The target is a response regulator from Enterobacterales, possibly a single domain of it: MNLNSGLLWMRKKFLIDEKVIFDSNKMILANNNKIIKISESESNLLLAFYQGIYKKEDIINFVWKNRAGCVSESSYYKLINQIRNNFTLIGLNADDIVTRPRIGISLTVTLEPIVTEETTPYESSKRVREYKGSTTKNNF

The starting design is a 71-residue minibinder: MDKKEIAEAIKKILRKLRRKLDLTEEDHRLYKKSMLVLNIFLMTGFDEFFDKGAEYFRELLRALEETAAAQ

Predicted complex (target, then binder):
């Protein structure tokens, strides 16, 4: 049994349907004029959609991890209702979370990761300055 | 000029560009993305949204310059 590492996507920001920011670190949805807080389970459900996870069993395992065996069917459907309500509150369409009976659930609008560059050019000069002797073709 | 003042200035320029020019669908998406993340920066103060908003704005300006050069 291999450990699946979904952690490569962890703590990312996403654009939903080109109009709402999902921040998985802060567990928020934000649009142009408001921000709402979502639960950890709702945040994990959105991350499951990003991973392409759509089958009910796989969603439960992804969202609840080690506790998946204890998850009731009512808890699963409550989570779906919660995220649908929050979609409506933030100006998304709850119907874009599509349930297929006996199969699972999926998101039918884009969920695009936002690449954030954190390079800062504020490094001060060092007292000791070395000439560039490396083989790197484009040095600063 | 602090980042809030710069973000507000960028938003003013963005609105002027949308009003004055026929944006392509791709350019309009850059406009909307820049406006969105800059508004979130203004609500939160989270600098990463300022940085991304400025990036989308620069991408839009580059795209518009290419269109103008082709005329």
């Amino acid at each position: 049994m291999n450990l699946n590492s979904g952690l490569l996507w962890m703590r990312k920001k996403f654009l939903i349907d080109e109009k709402v920011i999902f921040d998985s670190n802060k567990m928020i949805l934000a649009n142009n004029n408001k921000i709402i807080k979502i639960s950890e389970s709702e945040s994990n459900l959105l991350l499951a959609f990003y991973q392409g996870i759509y089958k009910k069993e796989d969603i439960i395992n992804f969202v609840w991890k080690n506790r998946a065996g204890c998850v009731s069917e009512s808890s699963y459907y409550k989570l779906i209702n919660q995220i649908r309500n929050n979609f409506t509150l933030i100006g998304l369409n709850a119907d874009d979370i599509v349930t297929r009976p006996r199969i699972g659930i999926s998101l039918t609008v884009t969920l695009e990761p936002i690449v954030t560059e954190e390079t800062t050019p504020y490094e001060s000069s060092k007292r000791v300055r070395e000439y560039k002797g490396s083989t790197t073709k484009n040095n600063f | 000029m602090d980042k809030k003042e710069i973000a507000e200035a960028i938003k003013k320029i963005l609105r002027k560009l949308r009003r004055k020019l026929d944006l392509t669908e791709e350019d309009h998406r850059l406009y909307k993305k820049s406006m969105l993340v800059l508004n979130i920066f203004l609500m939160t103060g989270f600098d990463e949204f300022f940085d991304k908003g400025a990036e989308y704005f620069r991408e839009l300006l580059r795209a518009l310059e290419e269109t103008a050069a082709a005329q």

The site combines hydrophobic target strand residues (Leu15, Ile21, Ala30, Ile35) with charged and polar ones (Lys13, Glu18, Asp23, Lys26, Asn32) and a loop beginning at Ile114. The binder faces it with helix 2, helix 3 and their connecting loop. Nothing here is measured; structures and binding effects are computational predictions. Each step edits the template, the best design so far.

Step 1 changes arginine 29 to lysine and asparagine 39 to leucine in helix 2. The arginine rests against target Glu18; the asparagine hydrogen-bonds to target Asn32. For this variant, predicted affinity declines sharply. No reliable pose emerges, though leucine's inability to make that bond may contribute.

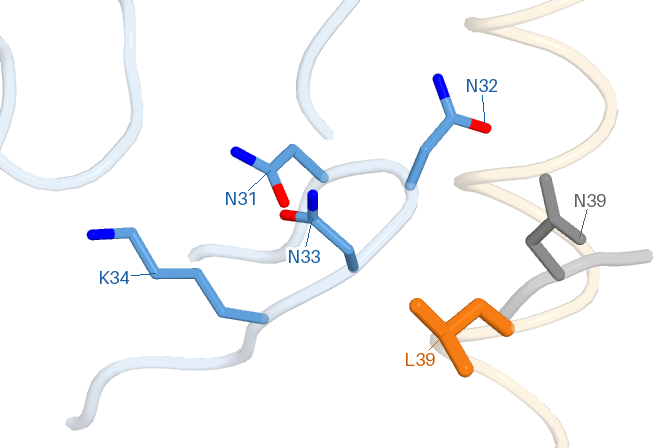
Asparagine 39 to leucine, overlaid on the template pose near target Asn32, with the old side chain gray, the new orange and target residues blue. In every panel, a dashed line is a polar contact in that particular model; the text counts only contacts that most of the models share.

Step 2 changes arginine 29, beside target Glu18, and leucine 36, against target Lys19, Ile21, Asn31 and Asn32, both to glutamate. Computed affinity is far lower than the template's. The placement is uncertain; charge repulsion and lost hydrophobic packing are both plausible.

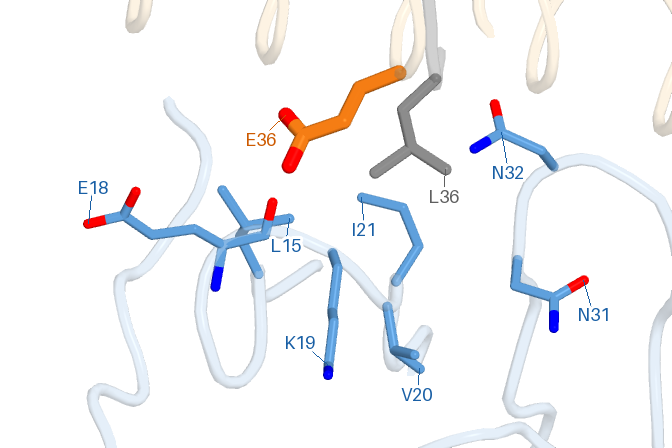
Leucine 36 to glutamate, overlaid near target Lys19, Ile21 and Asn32.

Step 3 changes leucine 36 to asparagine at that same patch, and phenylalanine 46, a loop residue touching target Lys26, to tyrosine. Probably, these edits leave the modelled binder holding much less tightly. It finds no dependable pose. A polar side chain may again suit target Ile21 poorly.

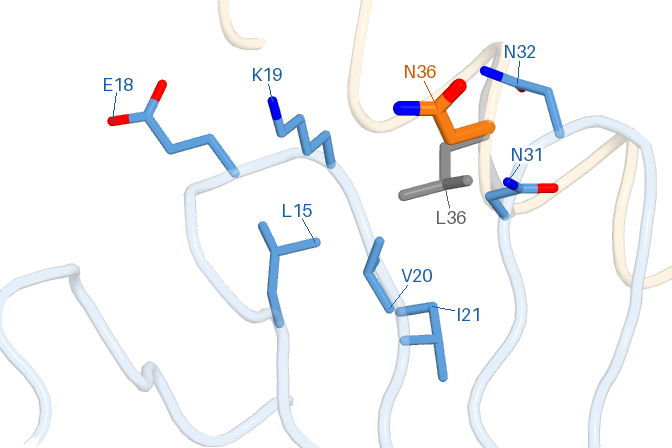
Leucine 36 to asparagine, overlaid near target Lys19, Ile21 and Asn32.

Step 4 changes lysine 33 to glutamate and phenylalanine 49 to leucine. The lysine touches target Leu15; the ring, on helix 3, covers target Lys13 and Ile21. Think of this as a large downgrade to predicted binding. With the pose unresolved, charge reversal and reduced packing both remain suspects.

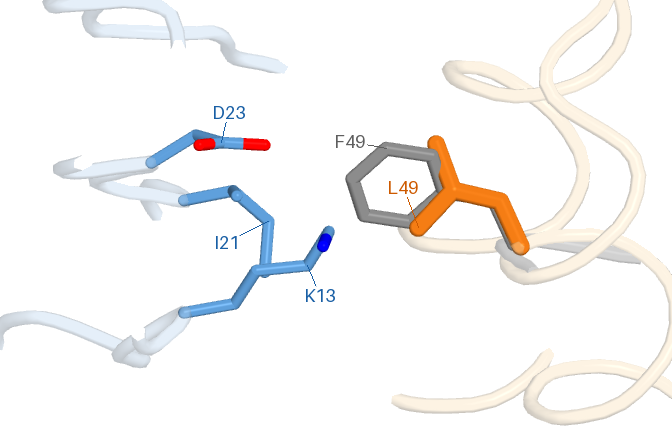
Phenylalanine 49 to leucine, overlaid near target Lys13, Ile21 and Asp23.

Step 5 changes methionine 35 to glutamate and glutamate 48 to tyrosine. The methionine grazes target Asn32; the original glutamate salt-bridges target Lys13 and Lys26, close to Asp23. Predicted affinity declines. No trustworthy pose results, but tyrosine cannot keep those bridges, which may matter.

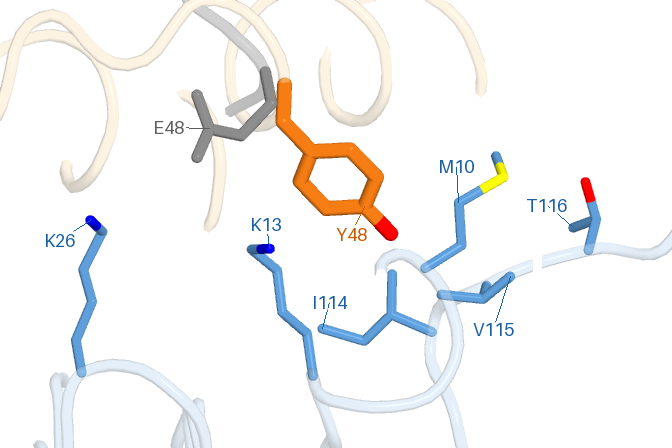
Glutamate 48 to tyrosine, near target Lys13 and Lys26.

Step 6 changes glutamate 59, on helix 3 without a steady target contact, to methionine. Computed affinity is higher, and this becomes the template. The pose shifts, yet methionine also lacks a steady partner, so the contacts do not explain the gain.

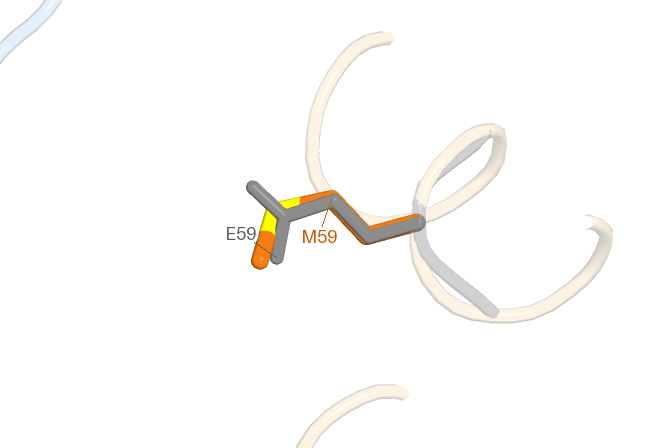
Glutamate 59 to methionine, with the old binder overlaid on the new pose and no target residue close enough to draw.

Step 7 changes phenylalanine 46, against target Lys26, to aspartate, and glutamate 55, without a steady partner, to alanine. The pair probably leaves the modelled binder holding far more tightly, and both edits carry forward. Binder Asp46 salt-bridges target Lys13 and Lys26 despite nearby Asp23, while binder Ala55 brushes target Val115. In the shifted pose, binder Tyr56 hydrogen-bonds to that valine's backbone and binder Phe49 reaches target Ile114. Binder Glu48 loses its bridge to target Lys26 but escapes Asp23. Better charge matching may explain the gain, though neither edit is isolated.

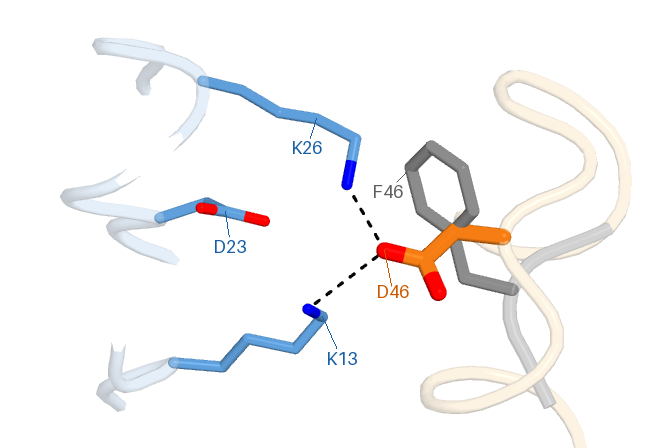
Phenylalanine 46 to aspartate, near target Lys13, Asp23 and Lys26.

Step 8 changes threonine 44, which grazes target Ile35, to tryptophan, and tyrosine 56, bonded to target Val115, to methionine. This is a major downgrade to expected binding. The pose is uncertain; added bulk or the lost hydrogen bond could be responsible.

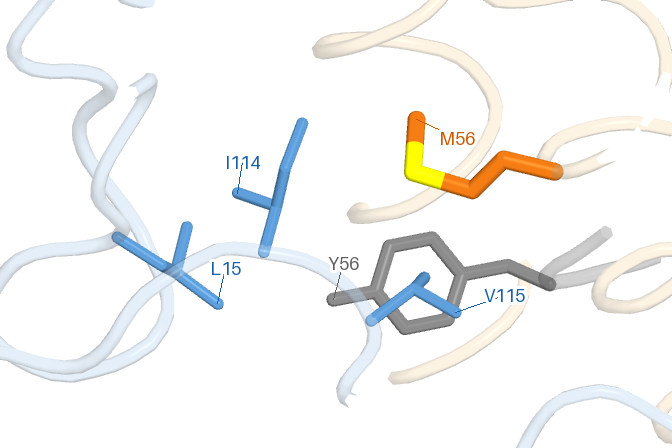
Tyrosine 56 to methionine, overlaid near target Leu15, Ile114 and Val115.

Step 9 changes isoleucine 40 to methionine and methionine 43 to leucine. These helix 2 positions touch target Ile21 and Ala30, and target Asn33, Lys34 and Ile35, respectively. Predicted affinity declines. Binder Met40 adds target Ile35, which the leucine only skims, and the pose shifts, separating binder Phe49 from target Ile114. The lost packing likely outweighs the addition.

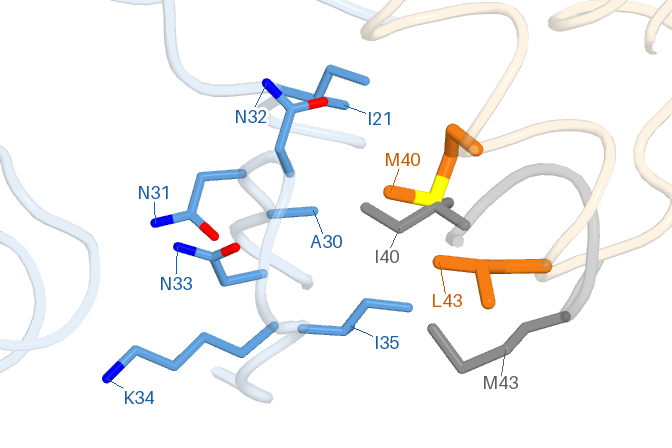
Isoleucine 40 to methionine and methionine 43 to leucine, near target Ile21, Ala30 and Ile35.

Step 10 changes glutamate 48, paired with target Lys13, to lysine, and methionine 59, now brushing target Thr119, to histidine. Against the template, computed affinity is far lower. No convincing pose appears; repulsion between the two lysines is a reasonable guess.

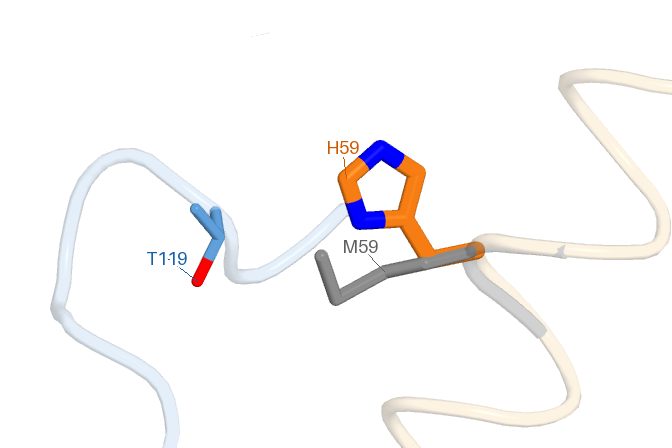
Methionine 59 to histidine, overlaid near target Thr119.

Step 11 changes arginine 29, now salt-bridged to target Glu18, to asparagine, and asparagine 39, bonded to target Asn32, to alanine. Probably, the modelled binder holds much less tightly. Both interactions vanish, the pose shifts, and binder Lys33 stops packing against target Glu18. Helix 2 seems to lose polar anchoring.

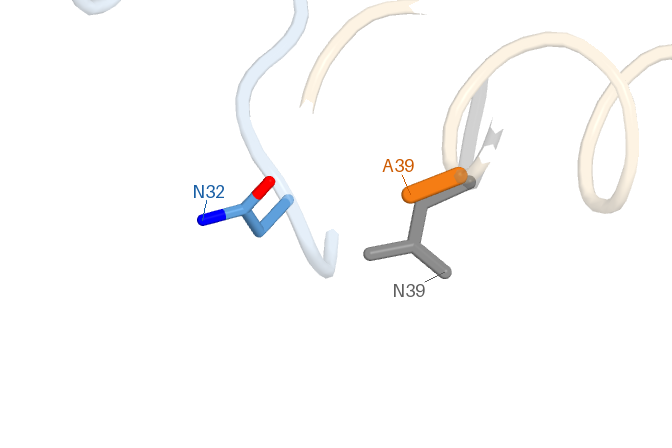
Asparagine 39 to alanine, near target Asn32.

Step 12 changes lysine 33 to valine and asparagine 39 to threonine. The lysine touches target Leu15 and salt-bridges Glu18; the asparagine bonds to target Asn32. Think of the pair as a steep downgrade to predicted binding. In a shifted pose, packing on target Leu15 and Asn32 replaces neither polar bond, suggesting that contact alone is insufficient.

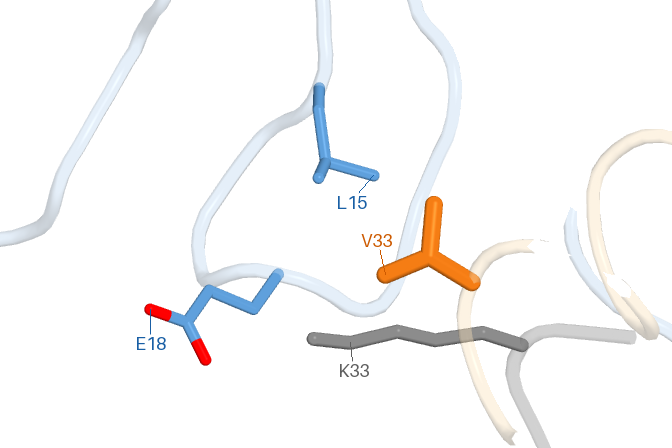
Lysine 33 to valine, near target Leu15 and Glu18.

Step 13 changes isoleucine 40, against target Ile21 and Ala30, to valine, and lysine 52, against target Ile114 and Val115, to serine. Predicted affinity improves, and both edits join the template. Binder Val40 keeps both partners, while binder Ser52 retains target Ile114 and hydrogen-bonds to the Val115 backbone. Binder Leu36 also gains target Val20. The smaller side chains may seat more closely, but their contributions cannot be separated.

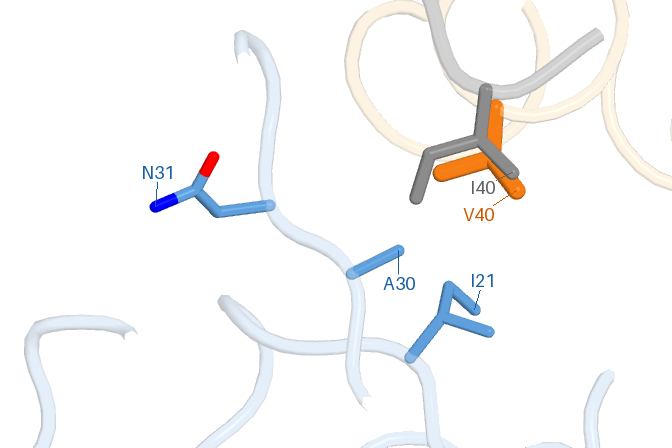
Isoleucine 40 to valine, near target Ile21, Ala30 and Asn31.

Step 14 changes arginine 29, bridged to target Glu18, to glutamine, and alanine 70, grazing target Lys137, to tyrosine. Computed affinity is similar, and the template stays. Glutamine only brushes target Glu18 and tyrosine finds no steady partner, so this bridge appears dispensable.

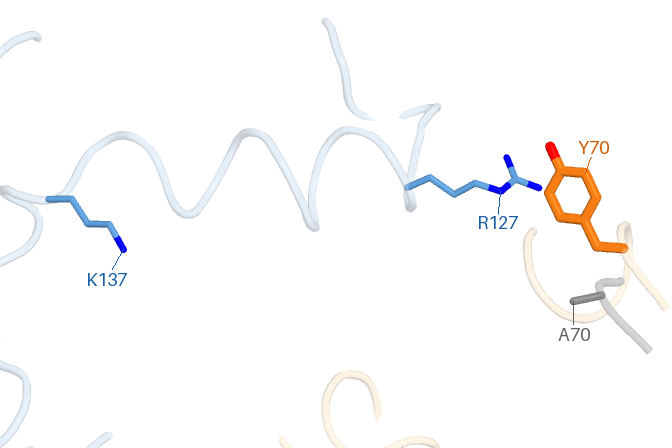
Alanine 70 to tyrosine, near target Arg127 and Lys137.

Step 15 changes arginine 29 to histidine and tyrosine 56 to isoleucine, the partners of target Glu18 and Val115. The edits probably leave the modelled binder holding less tightly. Histidine hydrogen-bonds to target Glu18, but binder Lys33 loses its bridge there. Isoleucine scarcely reaches the target loop, and both hydrogen bonds to the Val115 backbone disappear. Given step 14, these losses seem likelier causes than the missing arginine bridge.

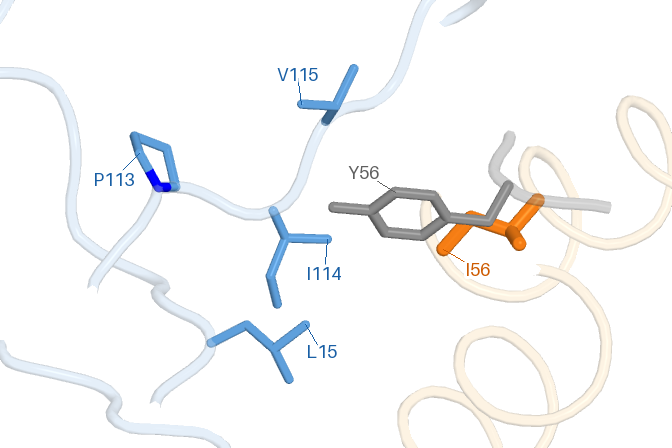
Tyrosine 56 to isoleucine, near target Ile114 and Val115.

Step 16 changes alanine 55, lightly touching target Val115, Glu117 and Glu118, to arginine, and alanine 69, without steady contact, to tryptophan. Think of these as neutral edits for predicted binding; neither is kept. Tryptophan gains no partner. Binder Arg55 and Arg58 bridge target Glu117, but Arg58 gives up its bridge to target Glu118, perhaps an even trade.

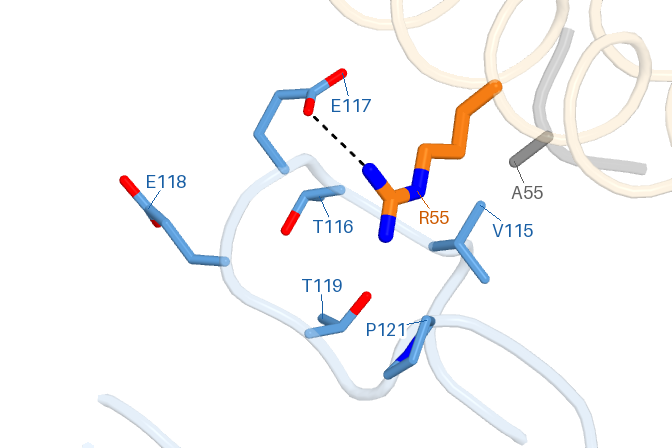
Alanine 55 to arginine, near target Val115, Glu117 and Glu118.

Step 17 changes arginine 58, bridged to target Glu118, to glycine, and glutamate 66, without steady contact, to proline. Predicted affinity holds steady, and the template stands. The bridge goes, proline has no partner, and binder Met59 leaves target Val115. Both new residues usually destabilize helices, so this stretch may contribute little.

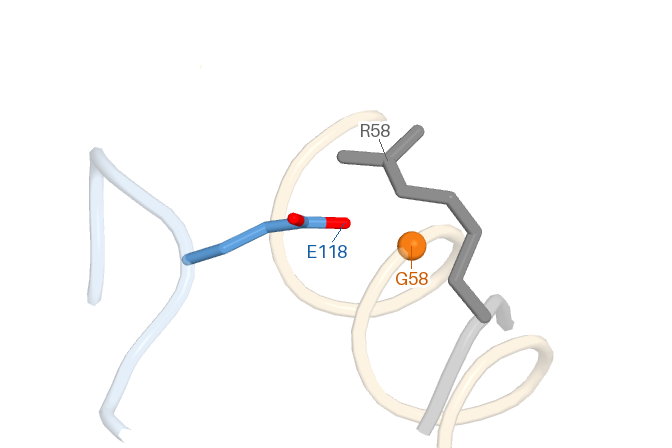
Arginine 58 to glycine, near target Glu118.

Step 18 changes leucine 36 to glutamine and glutamate 48 to serine. The leucine spans target Lys19 through Ile21, Asn31 and Asn32; the glutamate bridges target Lys13 and touches Thr116. Computed affinity is far lower. Glutamine retains only target Lys19, bonding to its backbone, and serine hydrogen-bonds to target Lys13. These bonds apparently cannot replace the lost packing and salt bridges, including that from binder Lys33 to target Glu18.

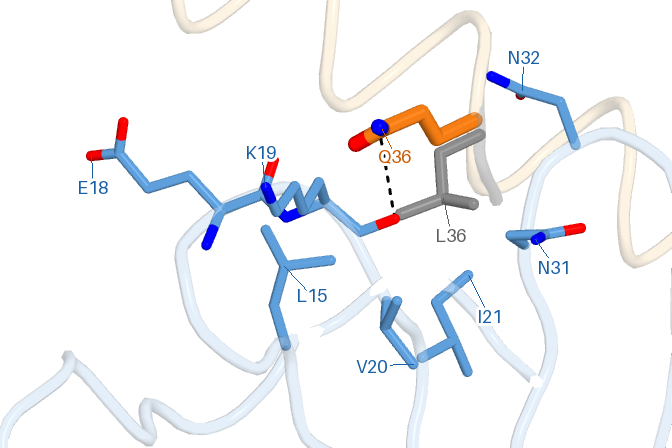
Leucine 36 to glutamine, near target Lys19, Val20 and Ile21.

The best design is the step 13 template, carrying Val40, Asp46, Ser52, Ala55 and Met59, with a confidently modelled interface and far better predicted binding than the start: MDKKEIAEAIKKILRKLRRKLDLTEEDHRLYKKSMLVLNVFLMTGDDEFFDSGAAYFRMLLRALEETAAAQ

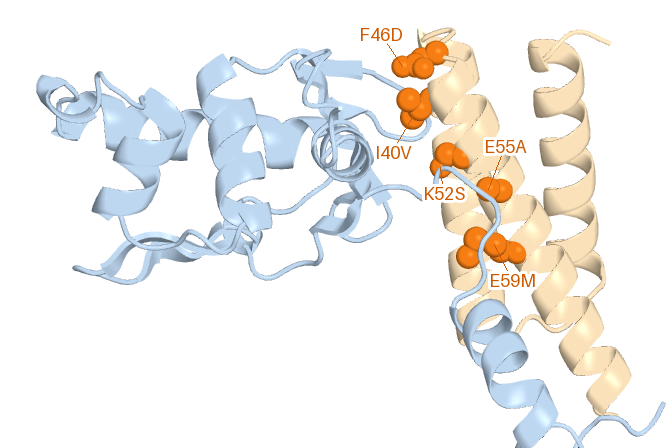
The final complex, target pale blue and binder pale orange, with side chains that differ from the start as orange spheres.

The predictions favor a hydrophobic center: binder Leu36, a compact Val40 and aromatic Phe49 around target Ile21, with binder Met43 reaching target Ile35. Around it, they favor acids at binder positions 46 and 48 facing target Lys13 and Lys26, binder Lys33 facing target Glu18, and binder Asn39 bonding to target Asn32. On helix 3, they favor Ser52 and Tyr56 as hydrogen-bond partners for the target Val115 backbone, and methionine over glutamate at binder position 59. Binder positions 29, 55, 58, 66, 69 and 70 tolerate at least some change.

Most of these preferences are inferred from paired edits. With that caution, the predictions argue against polar residues at binder position 36, charge reversals at 33 or 48, replacing the rings at 49 or 56, and giving up the hydrogen bond at 39.